# Editing a nanobody against a nicotinamidase-related amidase

The target is a nicotinamidase-related amidase from the Terrabacteria group, possibly a single domain of the protein.

Target sequence: MNIALLIIDVQEAFIGQRRGEQGYSNTFEYINETAALFRKAHKPVIIVRDIEGGDDENFQNVKELNVEDSDIEVLKEFSNSFWRTNLEEILKERNVDFVVLCGNAAEHCVLATYNGADERGYGVAMLQNGIFALHPNGLLDIFNNRSVISYQVISYMLNNL

Starting nanobody, numbered sequentially rather than by an antibody scheme: EVQLVESGGGLVQPGGSLRLSCAASGFSVRYFILAWFRQAPGKEREGVSGILSLVDKTYYADSVKGRFTISSDNAKNTVYLQMNSLRPEDTAVYYCARVLSFRAIEKNLVGADYWGKGTLVTVSS

Predicted structure:
């Protein structure tokens, strides 16, 4: 199984003002540690940025995200990371058949990308503890209706592939 | 097979102009980040410019802003670097590359997955 990690829209303009919230650092701990597992296993880490509003410093990834030189950048202007982007071309070139999603936000771009992956025939799951929600209970609502995977399951799978 | 073939290098006087071309095959330039790098004798290779035609995004190193223009002809699957107001310090071998991110152009070369063989640009009297 050829898996990739998609880190969606963890940008200054969208989540930088949330640094004071409980759980902010913990969510990035899960994102960063999962990305490290993928890199160690030589699996793609794809960092998606939304540039509809621009691409200045405010639309760059927050400094709490660990970005490595081997990571792949995808730029989008819509909620679904597959729509009018090069994401599917990248995944096909690397023979990816399953994607793990994390980042911002559960109710919007993460959900839209989840459905986009599913409709294109990819296996897809959301990273438990690696996703920001816009609204109270947003994670609960989305996780009740979509596939979720934990860091621990990913770590076991990548160490036994 | 992915290939990148540069052309258009040569000898030019200071203040002159050249247009470099990078003809791509094996993929569509519209969907990928194409970049120009350069390497002067005795120096490390450095990023010059990049383009992702799909979303009309370009990047220019500070040393070339206002003088160089990157563009794409998607129908010909070719990327161009128009170099104006050339200076002796622009003398280098110029490489076309397909890169994983704009960060690869700004910060380091590890994020390039395909390279051309280069074309020499000499700016001298």

All structures and changes in binding described here are computed predictions, not laboratory measurements.

1. The first edit, Phe32Leu, is made in CDR1 of the starting design, which serves as the parent until a variant improves on it. Phe32 lies against Glu89 and Glu93 on a target helix. The variant is predicted to bind far worse and is set aside. It has no reliable modelled pose, so its contacts cannot be read, but a broad aromatic ring may cover the glutamates' methylene groups in a way that leucine cannot.

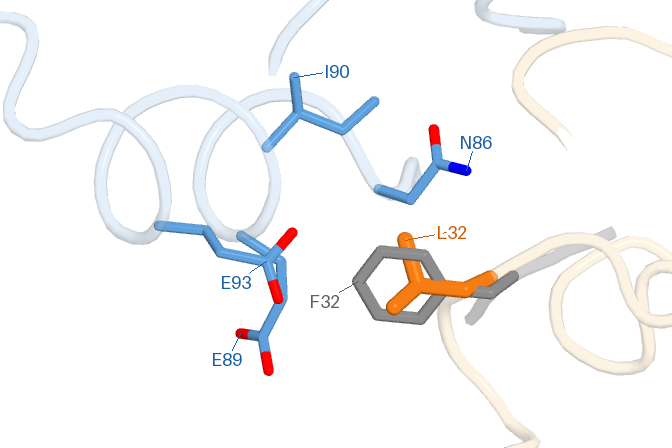
Phe32Leu near target Asn86, Glu89, Ile90 and Glu93, with the old side chain in gray, the new one in orange and target residues in blue. Dashes in these pictures mark polar contacts in a single prediction; the text counts only contacts that most of the models share.

2. Leu54Asn puts a polar amide in CDR2, where leucine rests on the target's loop residue Thr85. Predicted binding is weaker, and the parent is kept. Asn54 hydrogen-bonds to the backbone of target Arg84, CDR1 makes additional contacts nearby, and binder Leu100 loses touch with target Ser70. The hydrogen bond probably does not repay the loss of nonpolar packing on Thr85.

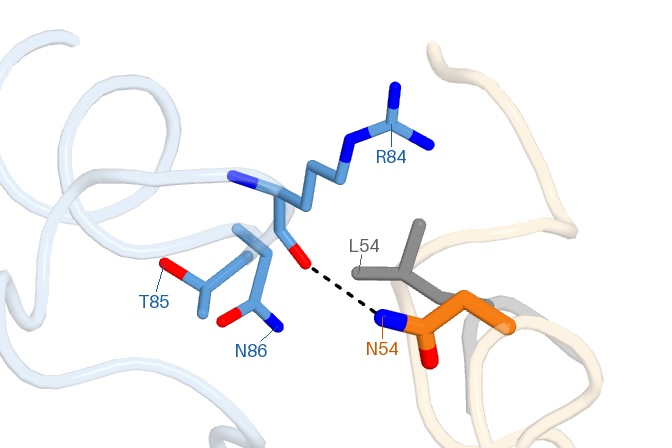
Leu54Asn beside target Arg84, Thr85 and Asn86.

3. In CDR3, Leu100 contacts target Ser70 and Ile72, and its backbone hydrogen-bonds to that of target Glu73. Leu100Phe is predicted to be neutral and is not carried forward. Phenylalanine keeps all of these interactions, suggesting that the site has room for a larger hydrophobic group but gains little from it.

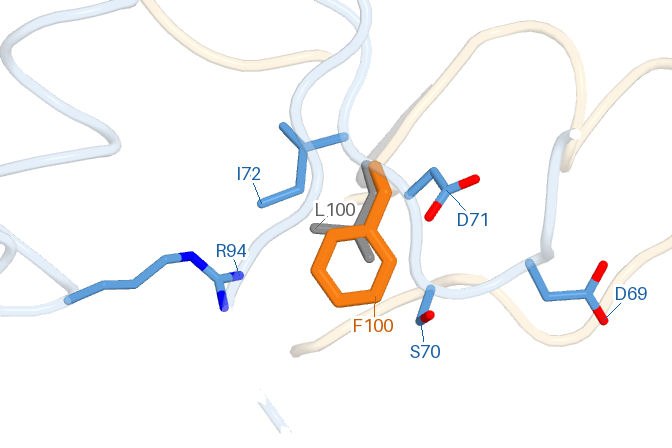
Leu100Phe with target Asp69, Ser70, Asp71, Ile72 and Arg94.

4. Ile33Asn changes a CDR1 residue that only grazes target Glu73. The edit is predicted to be damaging and is dropped. Asn33 is just as marginal a contact, but the backbone of binder Phe102 loses its hydrogen bond to Glu73. Isoleucine may therefore act indirectly, by supporting CDR3 against the target strand.

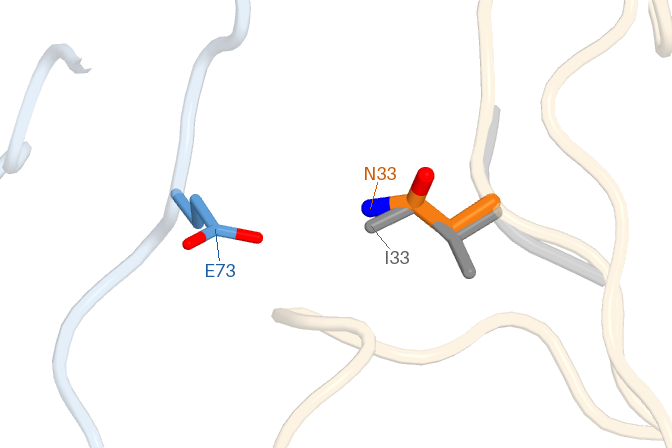
Ile33Asn near target Glu73.

5. Leu52 in CDR2 sits against Leu75 on a target strand, and Leu52Ile replaces it with its isomer. This variant is predicted to bind worse, so leucine stays. Ile52 leaves Leu75 and only brushes target Asn86. Among other shifts, binder Phe32 loses contact with target Glu89, while binder Arg103 gains one with target Val67. Because the two side chains are similarly hydrophobic, their shape is the likely cause.

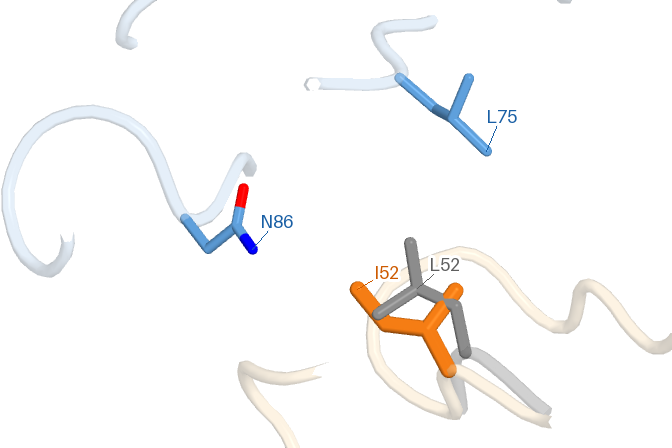
Leu52Ile with target Leu75 and Asn86.

6. Val110Gly removes a CDR3 side chain that makes glancing contact with the target's loop residue Asp69. Predicted binding is stronger, and the variant becomes the parent. The backbone of Gly110 now hydrogen-bonds to Asp69. Glycine takes up little room and allows backbone angles that valine resists, which may let CDR3 settle closer to this acidic loop.

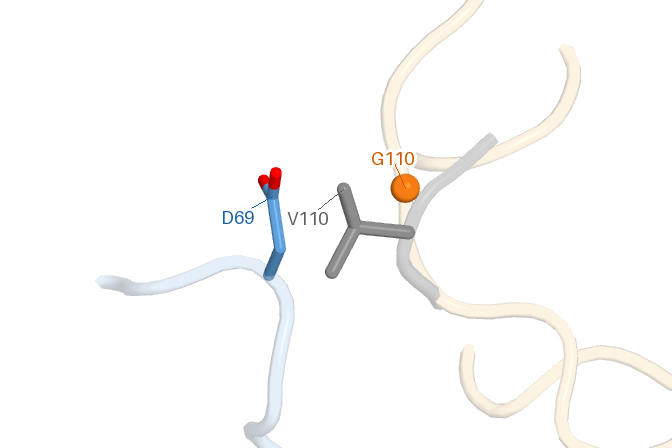
Val110Gly beside target Asp69.

7. Arg98 in CDR3 forms a salt bridge with target Glu93, while also lying near the positive charge of target Arg94. Arg98Glu reverses the binder's charge here. It is predicted to be highly deleterious and is rejected. No dependable pose emerges for the complex. Loss of the salt bridge is a plausible cause, perhaps compounded by repulsion from Glu93.

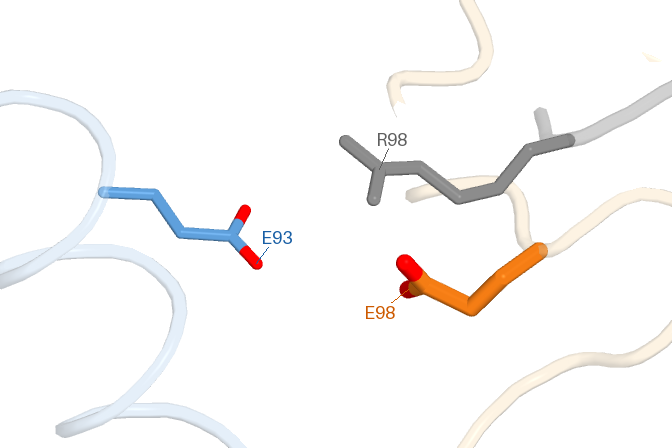
Arg98Glu near target Glu93.

8. Leu52Phe enlarges a CDR2 residue that, in the current parent, only lightly touches target Leu75 and Asn86. The variant is predicted to bind much worse and is discarded. Phe52 actually makes fuller contact with both residues, so the contacts do not explain the result. The ring may fit poorly among the surrounding nanobody loops.

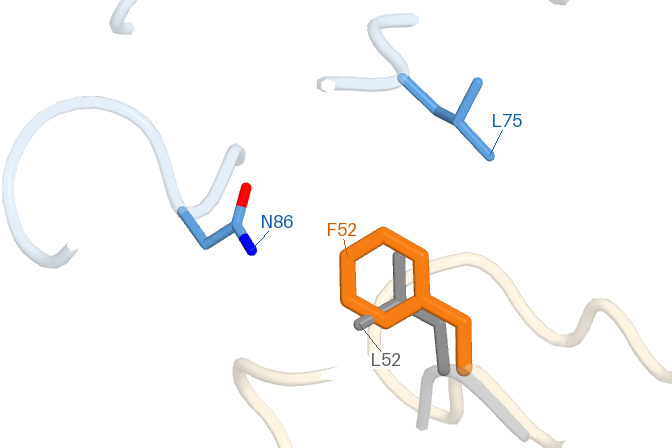
Leu52Phe with target Leu75 and Asn86.

9. Leu109 in CDR3 leans against target Asp69. The edit Leu109Ile is predicted to be tolerated, with essentially no change, and the parent is retained. Isoleucine makes the same contact, so the position of the side chain's branch seems to matter little here.

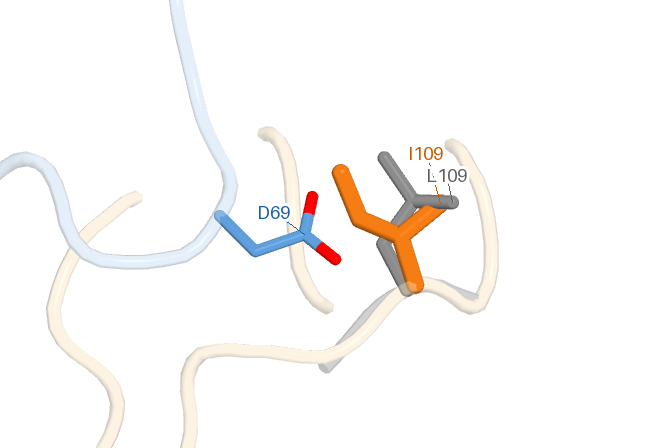
Leu109Ile beside target Asp69.

10. Leu100Thr puts a smaller, polar side chain in place of the CDR3 leucine that covers target Ser70 and Ile72 and pairs with the backbone of Glu73. Predicted binding is weaker, and the edit is not kept. Thr100 preserves the backbone pairing and the Ile72 contact and adds a hydrogen bond to the backbone of target Asp71. However, it loses Ser70, and binder Lys57 and Phe102 both come away from target Leu75. Since phenylalanine is tolerated, nonpolar bulk appears to be what this position needs.

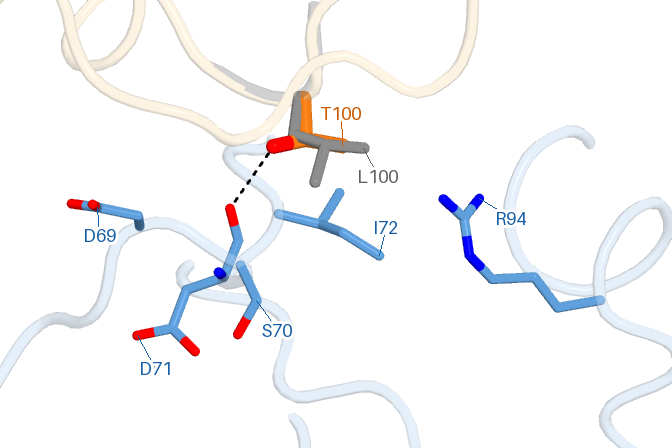
Leu100Thr with target Asp69, Ser70, Asp71, Ile72 and Arg94.

11. Phe32His exchanges the CDR1 ring lying on target Glu89 and Glu93 for a smaller, more polar one. The edit is predicted to be deleterious, and the parent stands. His32 makes only faint contact with either glutamate. Together with the larger predicted loss for leucine, this suggests that a flat ring helps and that phenylalanine's size and nonpolar face suit the helix best.

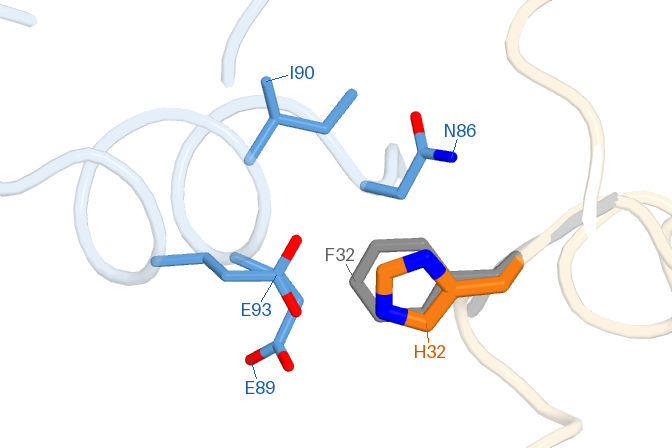
Phe32His near target Asn86, Glu89, Ile90 and Glu93.

12. Ser101 in CDR3 is in contact with target Glu73, and Ser101Lys brings a long, positive side chain to this acidic region. Predicted binding is much weaker, so serine is retained. Lys101 contacts target Val67 and Glu73 and hydrogen-bonds to the backbones of Glu68, Asp69 and Asp71, but forms no salt bridge. Meanwhile, binder Leu109 loses its contact with Asp69. Fitting so large a residue here may disturb CDR3 more than the new bonds can offset.

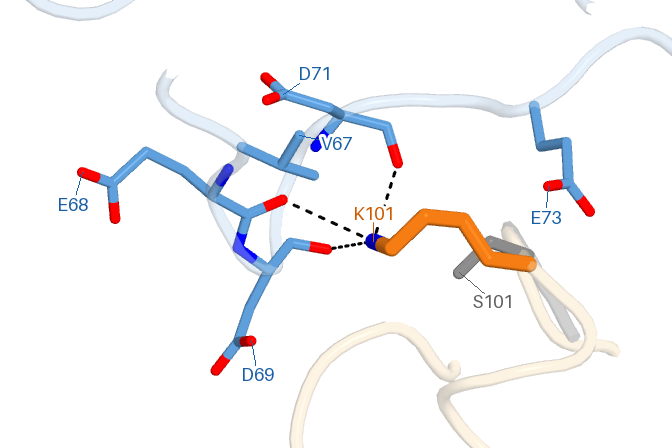
Ser101Lys among target Val67, Glu68, Asp69, Asp71 and Glu73.

13. Gly111Pro alters a CDR3 residue at the edge of contact with target Asp69. The variant is predicted to bind worse and is not adopted. Pro111 sits more fully against Asp69, so the contacts offer no explanation. Proline restricts the backbone and has no amide hydrogen, and either property could interfere with the loop's preferred shape.

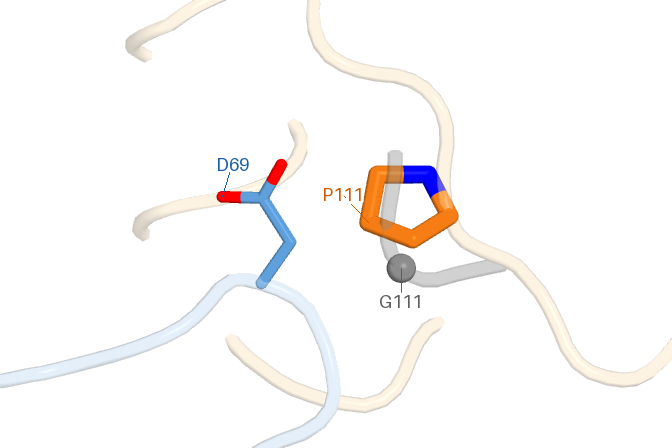
Gly111Pro beside target Asp69.

14. In the current parent, Leu54 of CDR2 rests on target Thr85 and Asn86. Leu54His is predicted to be damaging and is dropped. Like asparagine, histidine trades that packing for a hydrogen bond to the backbone of target Arg84. Binder Arg30 ends up near the like charge of Arg84, and binder Tyr31 shifts from Glu89 toward Arg84 and Thr85. Binder Phe32 also loses target Glu93, and binder Leu100 loses target Ser70. Both polar replacements seem to draw the nanobody toward Arg84 at the expense of contacts elsewhere.

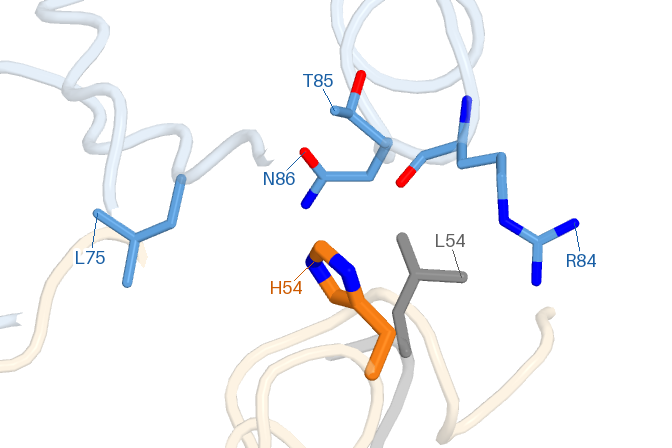
Leu54His with target Leu75, Arg84, Thr85 and Asn86.

15. Ser101Tyr places an aromatic ring in CDR3 where serine meets target Glu73. The variant is predicted to bind far worse and is rejected. Its placement on the target is too uncertain to interpret. Lysine and tyrosine differ in chemistry but are both large, which points to limited space between binder residues 100 and 102, whose backbones bond to Glu73.

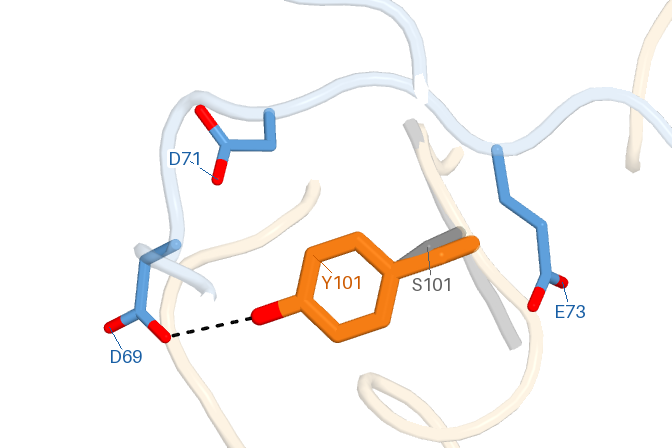
Ser101Tyr near target Asp69, Asp71 and Glu73.

16. Tyr31 in CDR1 lies against Asn86 and Glu89 of the target helix, and its backbone hydrogen-bonds to Asn86. Tyr31Leu is predicted to be beneficial, and this variant becomes the parent. Leu31 keeps the hydrogen bond and the Glu89 contact but no longer packs against Asn86, while binder Val55 regains a contact with target Ile51 seen in the starting design. The smaller side chain may allow CDR1 and CDR2 to seat more comfortably together.

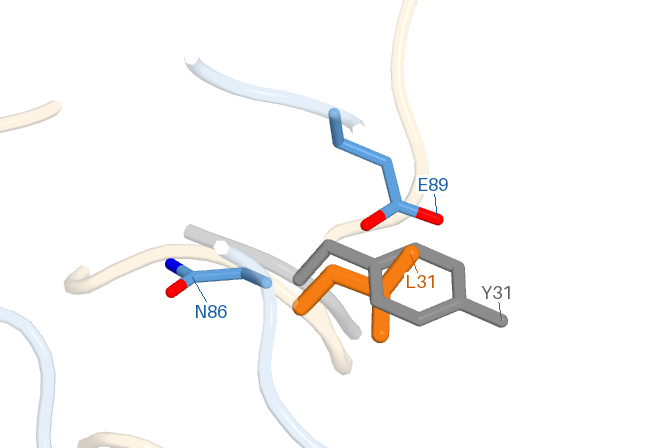
Tyr31Leu with target Asn86 and Glu89.

17. Leu52Val shortens a CDR2 side chain that now just skims target Leu75. Predicted binding is far weaker, and the edit is discarded. Val52 skims Leu75 too, so direct contacts do not account for the loss. With isoleucine and phenylalanine also unfavorable, leucine's particular shape may be needed to organize the binder's own surface.

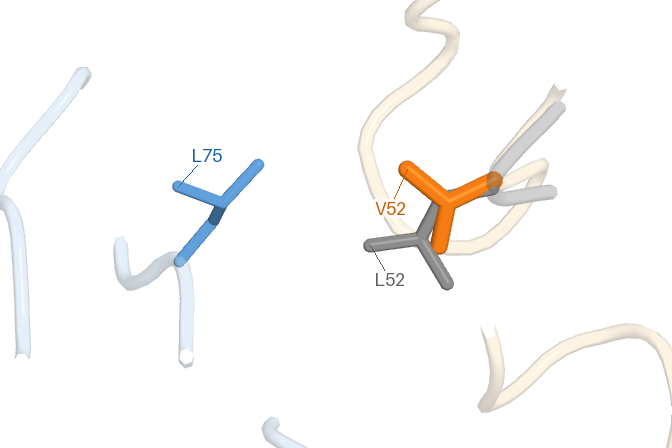
Leu52Val near target Leu75.

18. Arg98Leu removes the charge from the CDR3 residue that pairs with target Glu93 and lies close to target Arg94. The edit is predicted to be severely damaging, and the parent is kept. The complex cannot be modelled with confidence. Since a neutral residue fares badly just as an acidic one does, the loss of arginine and its salt bridge probably outweighs any relief of repulsion from Arg94.

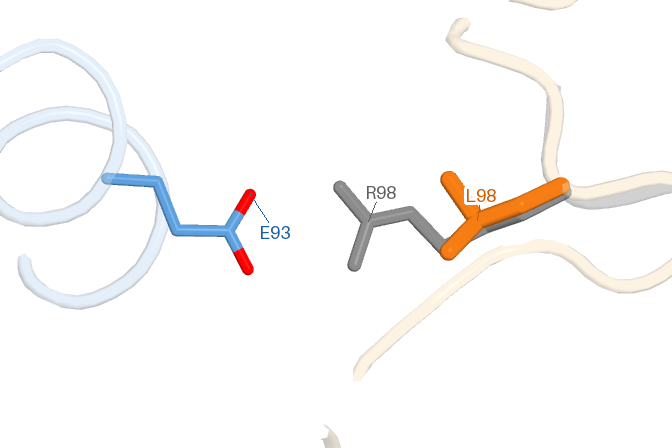
Arg98Leu near target Glu93, with the variant superimposed on the parent's pose.

The best design overall is Tyr31Leu/Val110Gly. It is predicted to bind far better than the starting nanobody, and its interface is modelled with confidence, although the Gly110 hydrogen bond seen in variant 6 is not among its main contacts.

Final sequence: EVQLVESGGGLVQPGGSLRLSCAASGFSVRLFILAWFRQAPGKEREGVSGILSLVDKTYYADSVKGRFTISSDNAKNTVYLQMNSLRPEDTAVYYCARVLSFRAIEKNLGGADYWGKGTLVTVSS

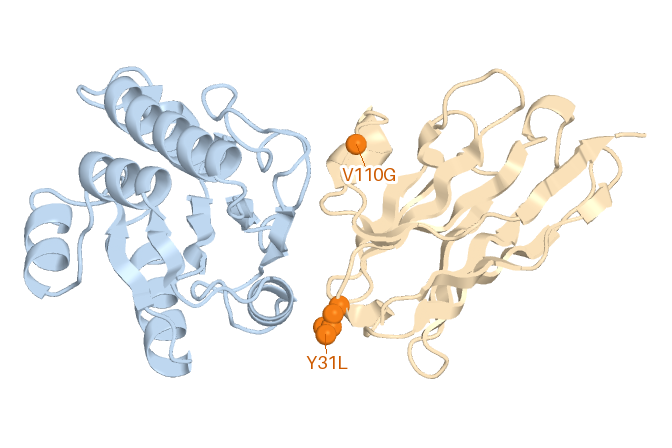
The final complex, with the target in pale blue, the binder in pale orange and the changed positions, Tyr31Leu and Val110Gly, as orange spheres.

On this target, the predictions favor a binder that combines complementary charges with closely fitted nonpolar groups. At the target helix, they favor arginine at binder position 98 to pair with Glu93, phenylalanine at 32 to cover Glu89 and Glu93, and leucine over tyrosine at 31. The modelled interface also has salt bridges from binder Lys57, Arg103 and Asp113 to target Asp55, Asp69 and Arg94, respectively, though no variant tests them.

Along the target strand, the backbones of binder residues 100 and 102 hydrogen-bond to Glu73. The predictions favor leucine or phenylalanine at 100, a small serine at 101 and isoleucine at 33, which may support this arrangement. Near target Asp69, they favor glycines at binder positions 110 and 111 and accept leucine or isoleucine at 109. In CDR2, they favor leucine at 54 against target Thr85, and leucine at 52 despite its slight contact with the target.

The changes to avoid, by these predictions, are removing the charge at binder position 98, crowding 101, reshaping 32 or 52, placing proline at 111 and introducing polar residues at 33, 54 or 100. Added hydrogen bonds or closer contacts do not by themselves improve predicted binding, particularly when existing packing is lost to make them.